# Mutating a minibinder against PTS sugar transporter subunit IIA

The binder covers a surface of PTS sugar transporter subunit IIA, from Spirochaetota, made up of a helix, neighboring strand residues and loops rich in charged side chains. It is a 67-residue minibinder that meets this surface with two helices. Every structure and binding effect described here is computed, and none has been measured.

Target sequence: MTSFKHILDPVCAAVGVAADTKEAALAQAVEILAKNGKVPDSAGLLREVLSRESLAPTAIGEGVALPHALSASVPETMFAVLRLARAVDFGADDGGPVDIIFLIAGPRNETSAHLKLLSKLARLLHDEKFRAALRSAADGRSLAELLYEKD

Starting binder: MSIKEIIKEALRHALFDIGEALLAMIIKLEKKGKNKKILEKLEEIHDAFIEMLDELEEEIEEEEEEQ

The two are predicted to dock like this:
């Protein structure tokens, strides 16, 4: 079972993140993930995330996106969570802009763990109360604690 | 890498791609609030894909350790 305490480093959670476009938001997400010290090729990871996003939007509606990539640039499955200062267009089916981003990255040999994390996050983010809590968090630490409470 | 290992790697990535697509479909159906029976079946299939990926990754790891 995936444990948020083991795969979400608190430094990889942030609020008030400034970005004016989807691509800028994804660049910020990769930089925030890289704060854990385990992303030696952040430019390579960003290219892989942008490449995956270009195939089909990862916005799931209700202001949330789950950008993700399998990448040789990370040693294990990990994620970052961020709330943008302003919502940006992600091409969501519901037409709404995105202000909550979960960036998921994992090595190409951990496909099961990657899919499990995606699925667990998508199921949690279906809950309106959880989304409201993410939007009310005062800082990155508070964001991370909300995820840890779901362990 | 043997032919068996190449086939297993190709299968792993194909199963991941299908599993990801199923998850995207599940998310869309959940938002619409329709097709509850189909949604339940898709979730079962998605869980089976995760199980198949777990088993396949374990087999690949075991074969690499035996070499």
């Amino acid at each position: 079972m995936t444990s948020f305490k083991h795969i979400l480093d608190p430094v990889c959670a942030a609020v008030g993140v400034a970005a004016d476009t989807k691509e800028a938001a994804l660049a910020q997400a990769v930089e925030i993930l890289a704060k854990n010290g385990k992303v030696p090729d952040s430019a390579g990871l960003l290219r892989e995330v942008l490449s995956r996003e270009s195939l089909a939007p990862t916005a799931i509606g209700e202001g949330v996106a789950l950008p993700h990539a399998l990448s040789a640039s990370v040693p294990e499955t990990m994620f970052a969570v961020l709330r943008l200062a302003r919502a940006v267009d992600f091409g969501a089916d519901d037409g709404g802009p995105v202000d909550i981003i979960f960036l998921i990255a994992g090595p190409r040999n951990e496909t099961s763990a990657h899919l499990k994390l995606l699925s667990k996050l998508a199921r949690l983010l279906h809950d309106e109360k959880f989304r409201a809590a993410l939007r009310s968090a005062a800082d990155g630490r508070s964001l991370a604690e909300l995820l840890y409470e779901k362990d | 890498m043997s032919i068996k290992e190449i086939i297993k790697e190709a299968l792993r990535h194909a199963l991941f791609d299908i599993g990801e697509a199923l998850l995207a479909m599940i998310i869309k159906l959940e938002k619409k609030g329709k097709n509850k029976k189909i949604l339940e079946k898709l979730e079962e299939i998605h869980d089976a894909f995760i199980e198949m990926l777990d088993e396949l990754e374990e087999e690949i790891e075991e074969e690499e350790e035996e070499q």

Mutations always belong to the binder. Each design is made from the running best, initially the starting binder, and compared with it.

## F16M + D54P

Binder Phe16 lies against target Leu70, Thr111, His114 and Leu115, while Asp54 hydrogen-bonds to target Ser112 and forms a salt bridge with Lys116. Would I regret ordering this design?

Probably; predicted binding gets worse. Met16 keeps the same neighbors, but Pro54 loses both polar links, and binder Arg12 loses contacts. Proline may also distort the second helix.

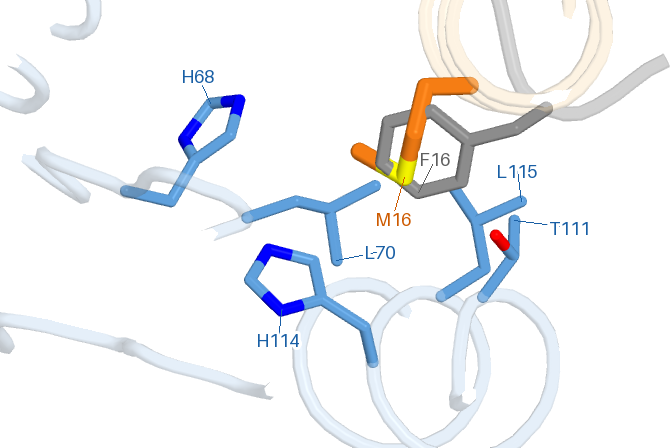
F16M beside target Leu70, His114 and Leu115, with the old side chain gray, the new one orange and target residues blue. Only one of the repeated predictions is pictured each time, with dashes for its possible hydrogen bonds; the discussion ignores those that don't recur across predictions.

## F16Q + E30D + E57D

Phe16 occupies the patch around target Leu115, Glu30 grazes target His126, and Glu57 hydrogen-bonds to target Thr111 and Ser112. Is predicted binding up, down or flat?

Sharply down. Asp30 touches His126 and Asp57 keeps most of the hydrogen bonding, but Gln16 retains only Leu70. Losing the ring from a largely hydrophobic patch is a plausible cause, though it is not isolated.

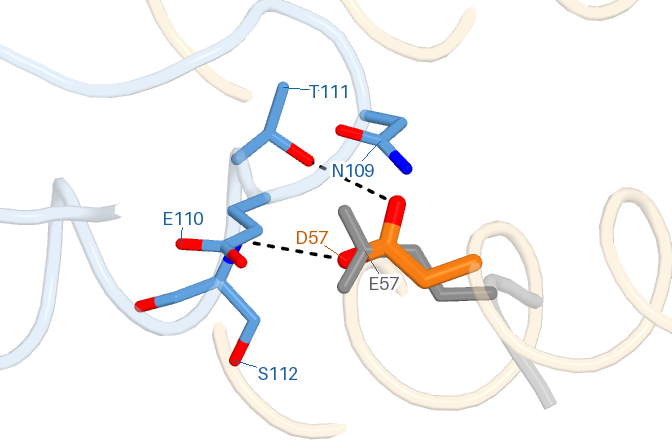
E57D with target Asn109, Glu110, Thr111 and Ser112.

## G19E + L23Q + H46N

Gly19 skims target Leu115, His46 rests on it, and Leu23 meets target Leu118 and Ser119. Is this design predicted to bind less well than the running best?

Yes, predicted binding is much weaker, and the binder can no longer be placed reliably. Glu19 probably crowds a tight spot, while Gln23 brings a polar group to a leucine surface.

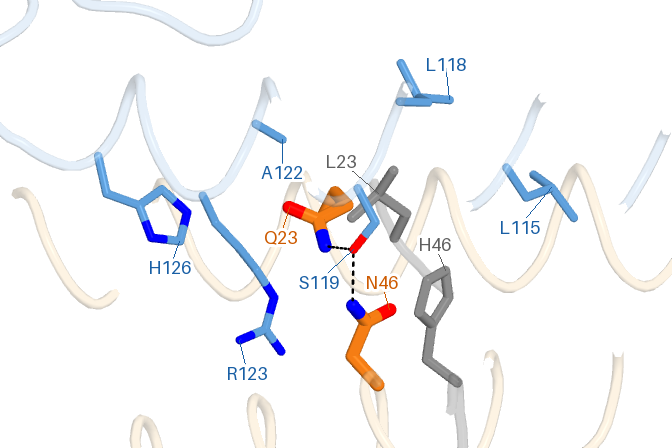
L23Q and H46N with target Leu115, Leu118 and Ser119.

## I50M + D54F + E57F

Ile50 touches target Leu115 and Lys116; Asp54 and Glu57 make polar links along target Thr111, Ser112 and Lys116. How should this design rank against the running best?

Far below it in predicted binding, with no trustworthy arrangement of the complex. Phenylalanine cannot replace those hydrogen bonds, and the rings may be too bulky here.

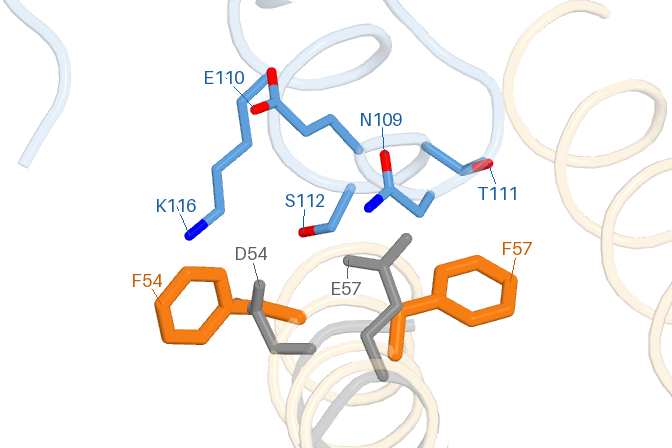
E57F and D54F with target Thr111, Ser112 and Lys116.

## F16Y + A21K + E30K

Phe16 sits beside target His114, Ala21 has no lasting target contact, and Glu30 just reaches target His126. What happens to binding?

It is predicted to rise, making this the running best. Tyr16 keeps the ring's contacts and adds a hydrogen bond to His114, Lys30 leans on His126, and Lys21 stays clear of the target. The new hydroxyl is an appealing explanation, but the lysines may contribute.

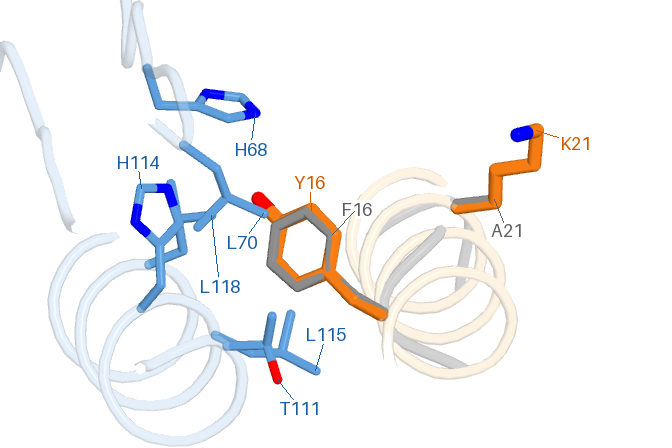
F16Y and A21K with target Leu70, His114 and Leu115.

## L11H + E57D

Leu11 makes no persistent target contact. Glu57 touches target Glu110 and hydrogen-bonds to Thr111 and Ser112. Is this an order I would regret?

Probably, since modelled binding weakens. Asp57 keeps the hydrogen bonds but leaves Glu110, and His11 gains no partner. These small differences explain little; histidine might disturb the binder's own packing.

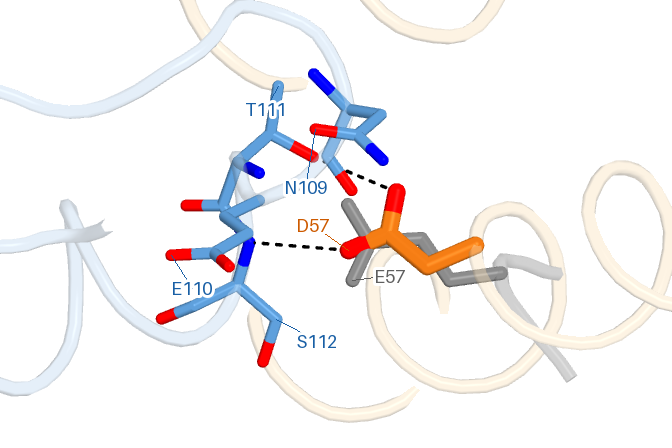
E57D with target Glu110, Thr111 and Ser112.

## K34L + E61T + E64Q

Binder Lys34, in the loop, and Glu61 and Glu64, late in the second helix, have no steady partners on the target. Up, down or flat?

Predicted binding is about flat, so the running best stands. The replacements also stay off the interface, which probably explains their tolerance.

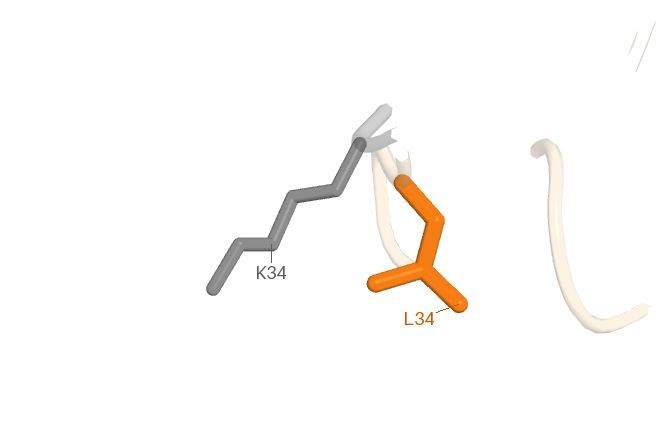
K34L, with no target residue close enough to draw.

## Y16M + L23F + I27A

Tyr16 bonds to target His114, Leu23 lies against target Leu118 and Ser119, and Ile27 against target Ile60 and Ala122. Would one anticipate a drop in predicted binding?

Yes, a steep drop is predicted, with no dependable binding position. Methionine lacks the hydroxyl, phenylalanine may overfill its site and alanine may leave a gap, so the fit could suffer all along the first helix.

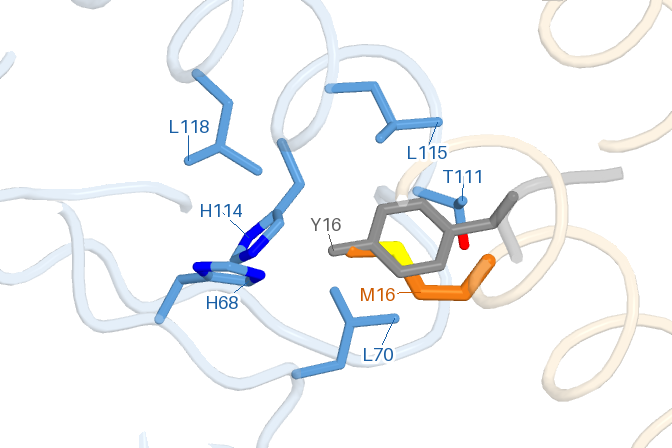
Y16M with target Leu70, His114 and Leu115.

## R12K + L23M + D54N

Arg12 hydrogen-bonds to the backbone of target Arg108 and Asn109. Leu23 contacts target Leu118 and Ser119, and Asp54 links to target Ser112 and Lys116. Where should this design rank?

Below the running best, by prediction. Met23 keeps its neighbors, but Lys12 loses Asn109 and Asn54 only brushes Ser112. Binder Lys31 also loses its salt bridge to target Glu62. New hydrogen bonds elsewhere apparently fail to compensate.

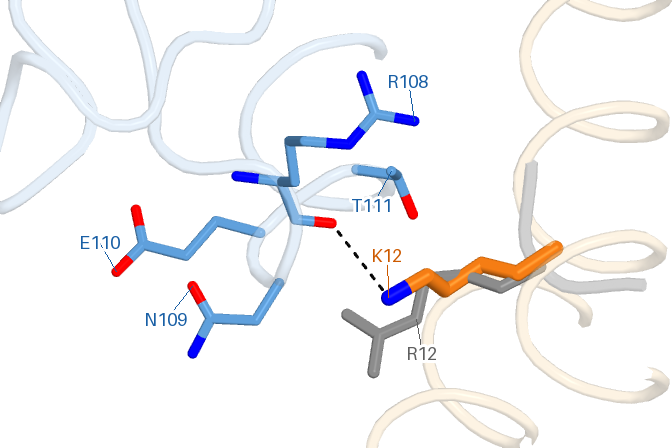
R12K with target Arg108, Asn109 and Thr111.

## I18F + I60V

Neither Ile18 nor the binder's Ile60 has a regular target contact. What happens to binding?

It is predicted to fall. Neither replacement engages the target, though binder Arg12 loses its hydrogen bond to target Asn109. The effect may be indirect, through altered packing between the binder's helices.

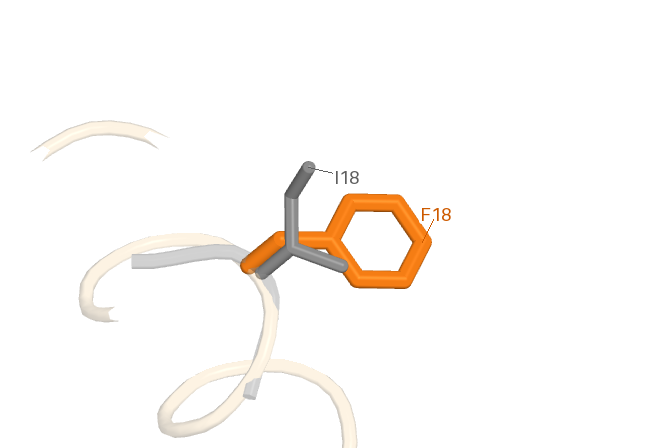
I18F, with no target residue near enough to show.

## E20A + E57D

Glu20 forms a salt bridge with target Arg52 and a hydrogen bond with His68; Glu57 bonds to target Thr111 and Ser112. Would I regret this order?

Very probably; predicted binding is much worse. Ala20 loses both partners and merely grazes target Leu115, while Asp57 keeps most of its bonds. Losing the carboxylate at 20 is the likeliest cause.

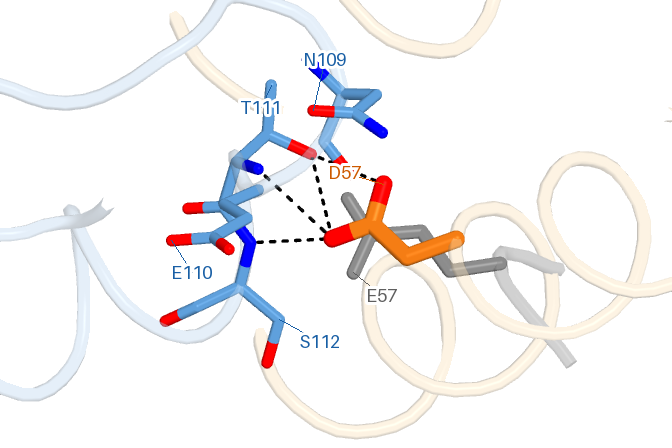
E57D beside target Thr111 and Ser112.

## H13V + Y16N + L23Y

His13 touches target Arg108, Tyr16 fills the patch by target Leu70 and His114, and Leu23 meets target Leu118. Is modelled binding up, down or flat?

Far down in the prediction, which finds no convincing placement. Asparagine is probably too small and polar for position 16, and tyrosine may be too large for 23.

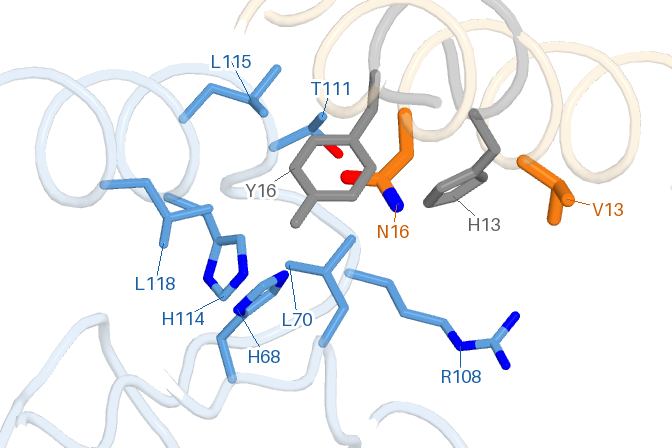
Y16N and H13V with target Leu70, Arg108 and His114.

## E20Q + I27L + L53D

Glu20 pairs with target Arg52 and His68, Ile27 contacts target Ile60 and Ala122, and Leu53 covers target Thr111 and Ser112. Is this design expected to bind less well than the running best?

Yes, a large loss is predicted, and the binder's position becomes uncertain. Glutamine removes the charge facing Arg52, and Asp53 may bury a charge where leucine fitted. Leu27 cannot be judged separately.

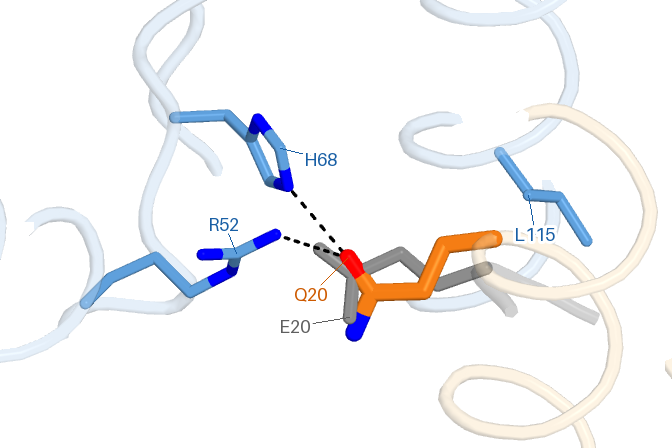
E20Q with target Arg52, His68 and Leu115.

## K31R + K36P + D54A

Lys31 forms salt bridges with target Glu62 and Asp94, Lys36 is off the interface, and Asp54 links to target Ser112 and Lys116. How should this design rank?

Higher in predicted binding, and it becomes the running best. Arg31 lies against target Gly61 and Asp94, Ala54 only skims Ser112, and binder Glu57 gains a hydrogen bond to Ser112. Pro36 makes no contact but may suit the start of the second helix. Credit cannot be divided, yet Asp54's links appear dispensable.

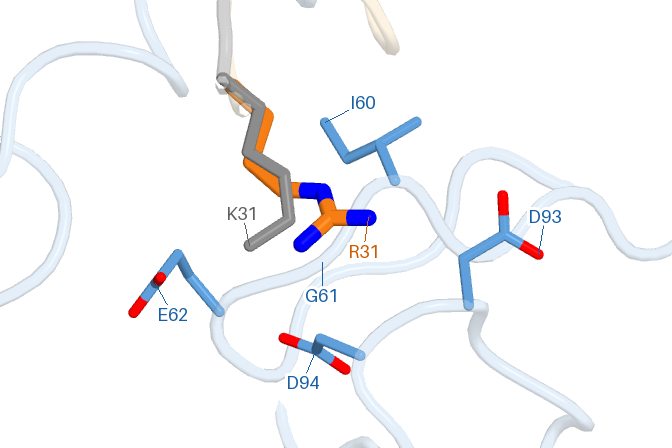
K31R with target Gly61, Glu62 and Asp94.

## F49I + E64Q

Phe49 lightly touches target Leu115, and Glu64 has no target partner. What happens to binding?

It is predicted to rise, and this design takes over as the running best. Ile49 still only brushes Leu115, and Gln64 remains free. Binder Glu20 settles against target Arg52 and Ile50 gains a backbone hydrogen bond to target Ser112, while binder Arg12, His13 and Tyr16 shed contacts. E64Q appeared earlier in a neutral design, so repacking around Ile49 seems the likelier cause.

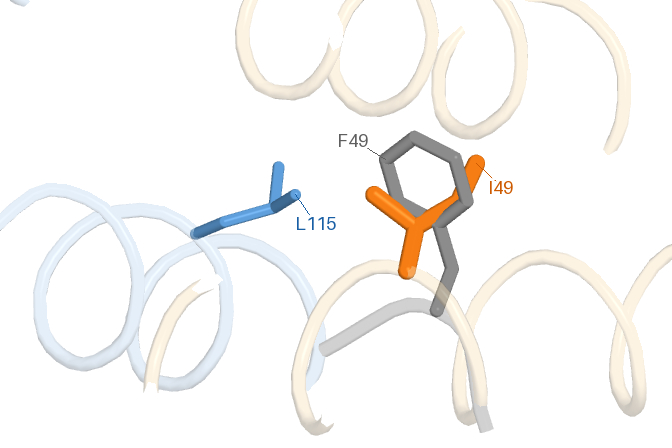
F49I with target Leu115.

## M52E + E57D

Met52 has no stable target contact, while Glu57 bonds to target Thr111 and Ser112. Would I regret ordering this?

Not really; predicted binding is essentially unchanged, and the running best stays. Glu52 finds no partner. Asp57 keeps the hydrogen bonds and touches target Asn109 as binder Arg12 leaves it, so the shorter acid seems adequate here.

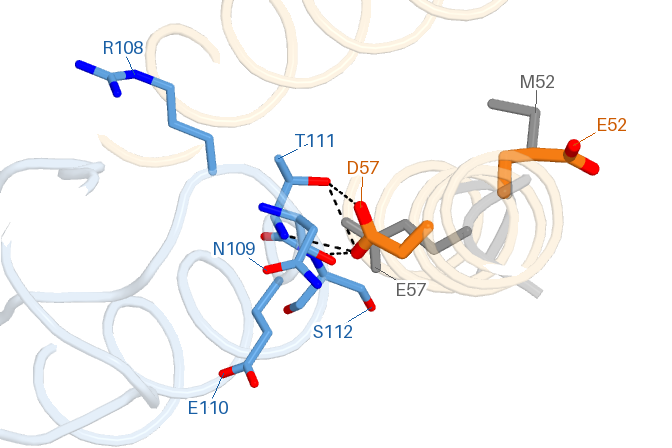
E57D and M52E with target Asn109, Thr111 and Ser112.

## D47E + E57D

Asp47 paired with target Arg123 at the start but now lacks a steady partner. Glu57 holds target Thr111 and Ser112. Up, down or flat?

Roughly flat, as modelled, so neither mutation is kept. Glu47's extra length wins no contact, and Asp57 preserves the hydrogen bonds, probably leaving little to distinguish the designs.

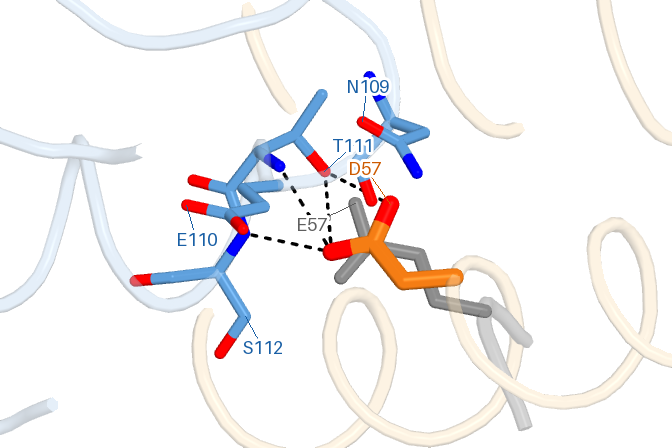
E57D with target Asn109 through Ser112.

## R31E + L53M

In the running best, Arg31 touches target Gly61 and forms salt bridges with Glu62 and Asp94. Leu53 covers target Thr111 and Ser112. Would one anticipate a fall in modelled binding?

Yes, modelled binding is much weaker. Met53 keeps its neighbors and adds target Leu115, but Glu31 loses the salt bridges and puts negative charge near Asp94. Repulsion in place of attraction is the probable reason.

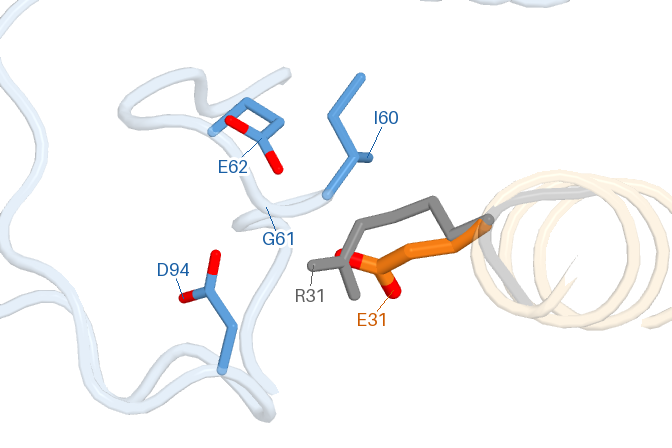
R31E with target Gly61, Glu62 and Asp94.

## M52F + E57D

Met52 sits outside the interface, and Glu57 bonds to target Thr111 and Ser112. Where should this design rank?

About level with the running best in predicted binding, so it is not carried forward. Phe52 makes no lasting contact, and Asp57 retains the hydrogen bonds. Position 52 seems to accept quite different side chains.

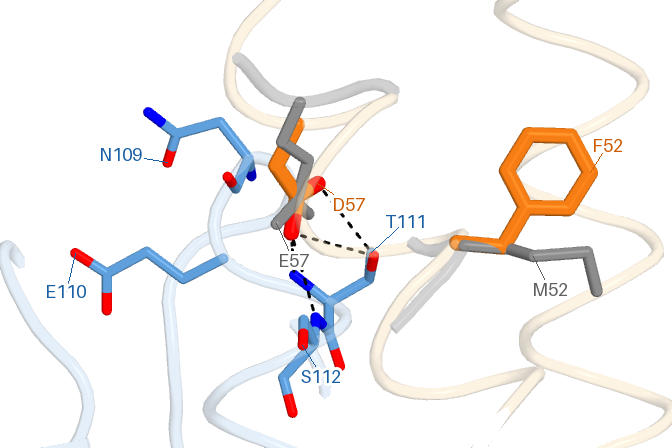
E57D and M52F with target Glu110, Thr111 and Ser112.

## What this target wants from a binder

The best design carries F16Y + A21K + E30K + K31R + K36P + F49I + D54A + E64Q. It is predicted to bind far better than the start, with a confidently modelled interface.

Final binder: MSIKEIIKEALRHALYDIGEKLLAMIIKLKRKGKNPKILEKLEEIHDAIIEMLAELEEEIEEEQEEQ

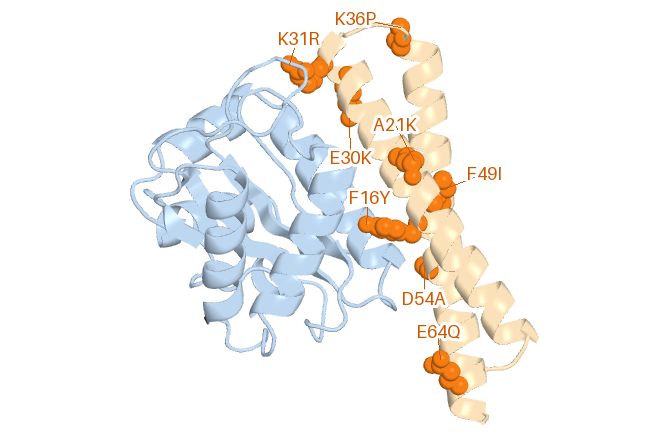
The final complex, with the target pale blue, the binder pale orange and the side chains that differ from the start as orange spheres.

On the binder's first helix, the predictions favor tyrosine at 16, covering target Leu70 and bonding to His114, and glutamate at 20, facing target Arg52 and His68. Leu23 and Ile27 supply medium-sized hydrophobic contacts. Positive residues at 28 and 31 complement target Asp93, Glu62 and Asp94, while Arg12 rests by target Asn109 and Thr111.

On the second helix, they favor keeping His46, Ile50 and Leu53 along the target's surface from Thr111 to Lys116, with an acid at 57 to bond to target Thr111 and Ser112. Aspartate appears to serve as well as glutamate there in the final background. Alanine suffices at 54, and isoleucine seems to suit 49.

Because mutations came in groups, the warnings are inferences. The predictions disfavor designs with small polar residues at 16, an uncharged residue at 20, aromatic or polar residues at 23, negative charge at 19, 31 or 53, proline at 54, or rings at 54 and 57. They also suggest caution with hydrophobic positions such as 11 and 18, which may support the interface without touching the target.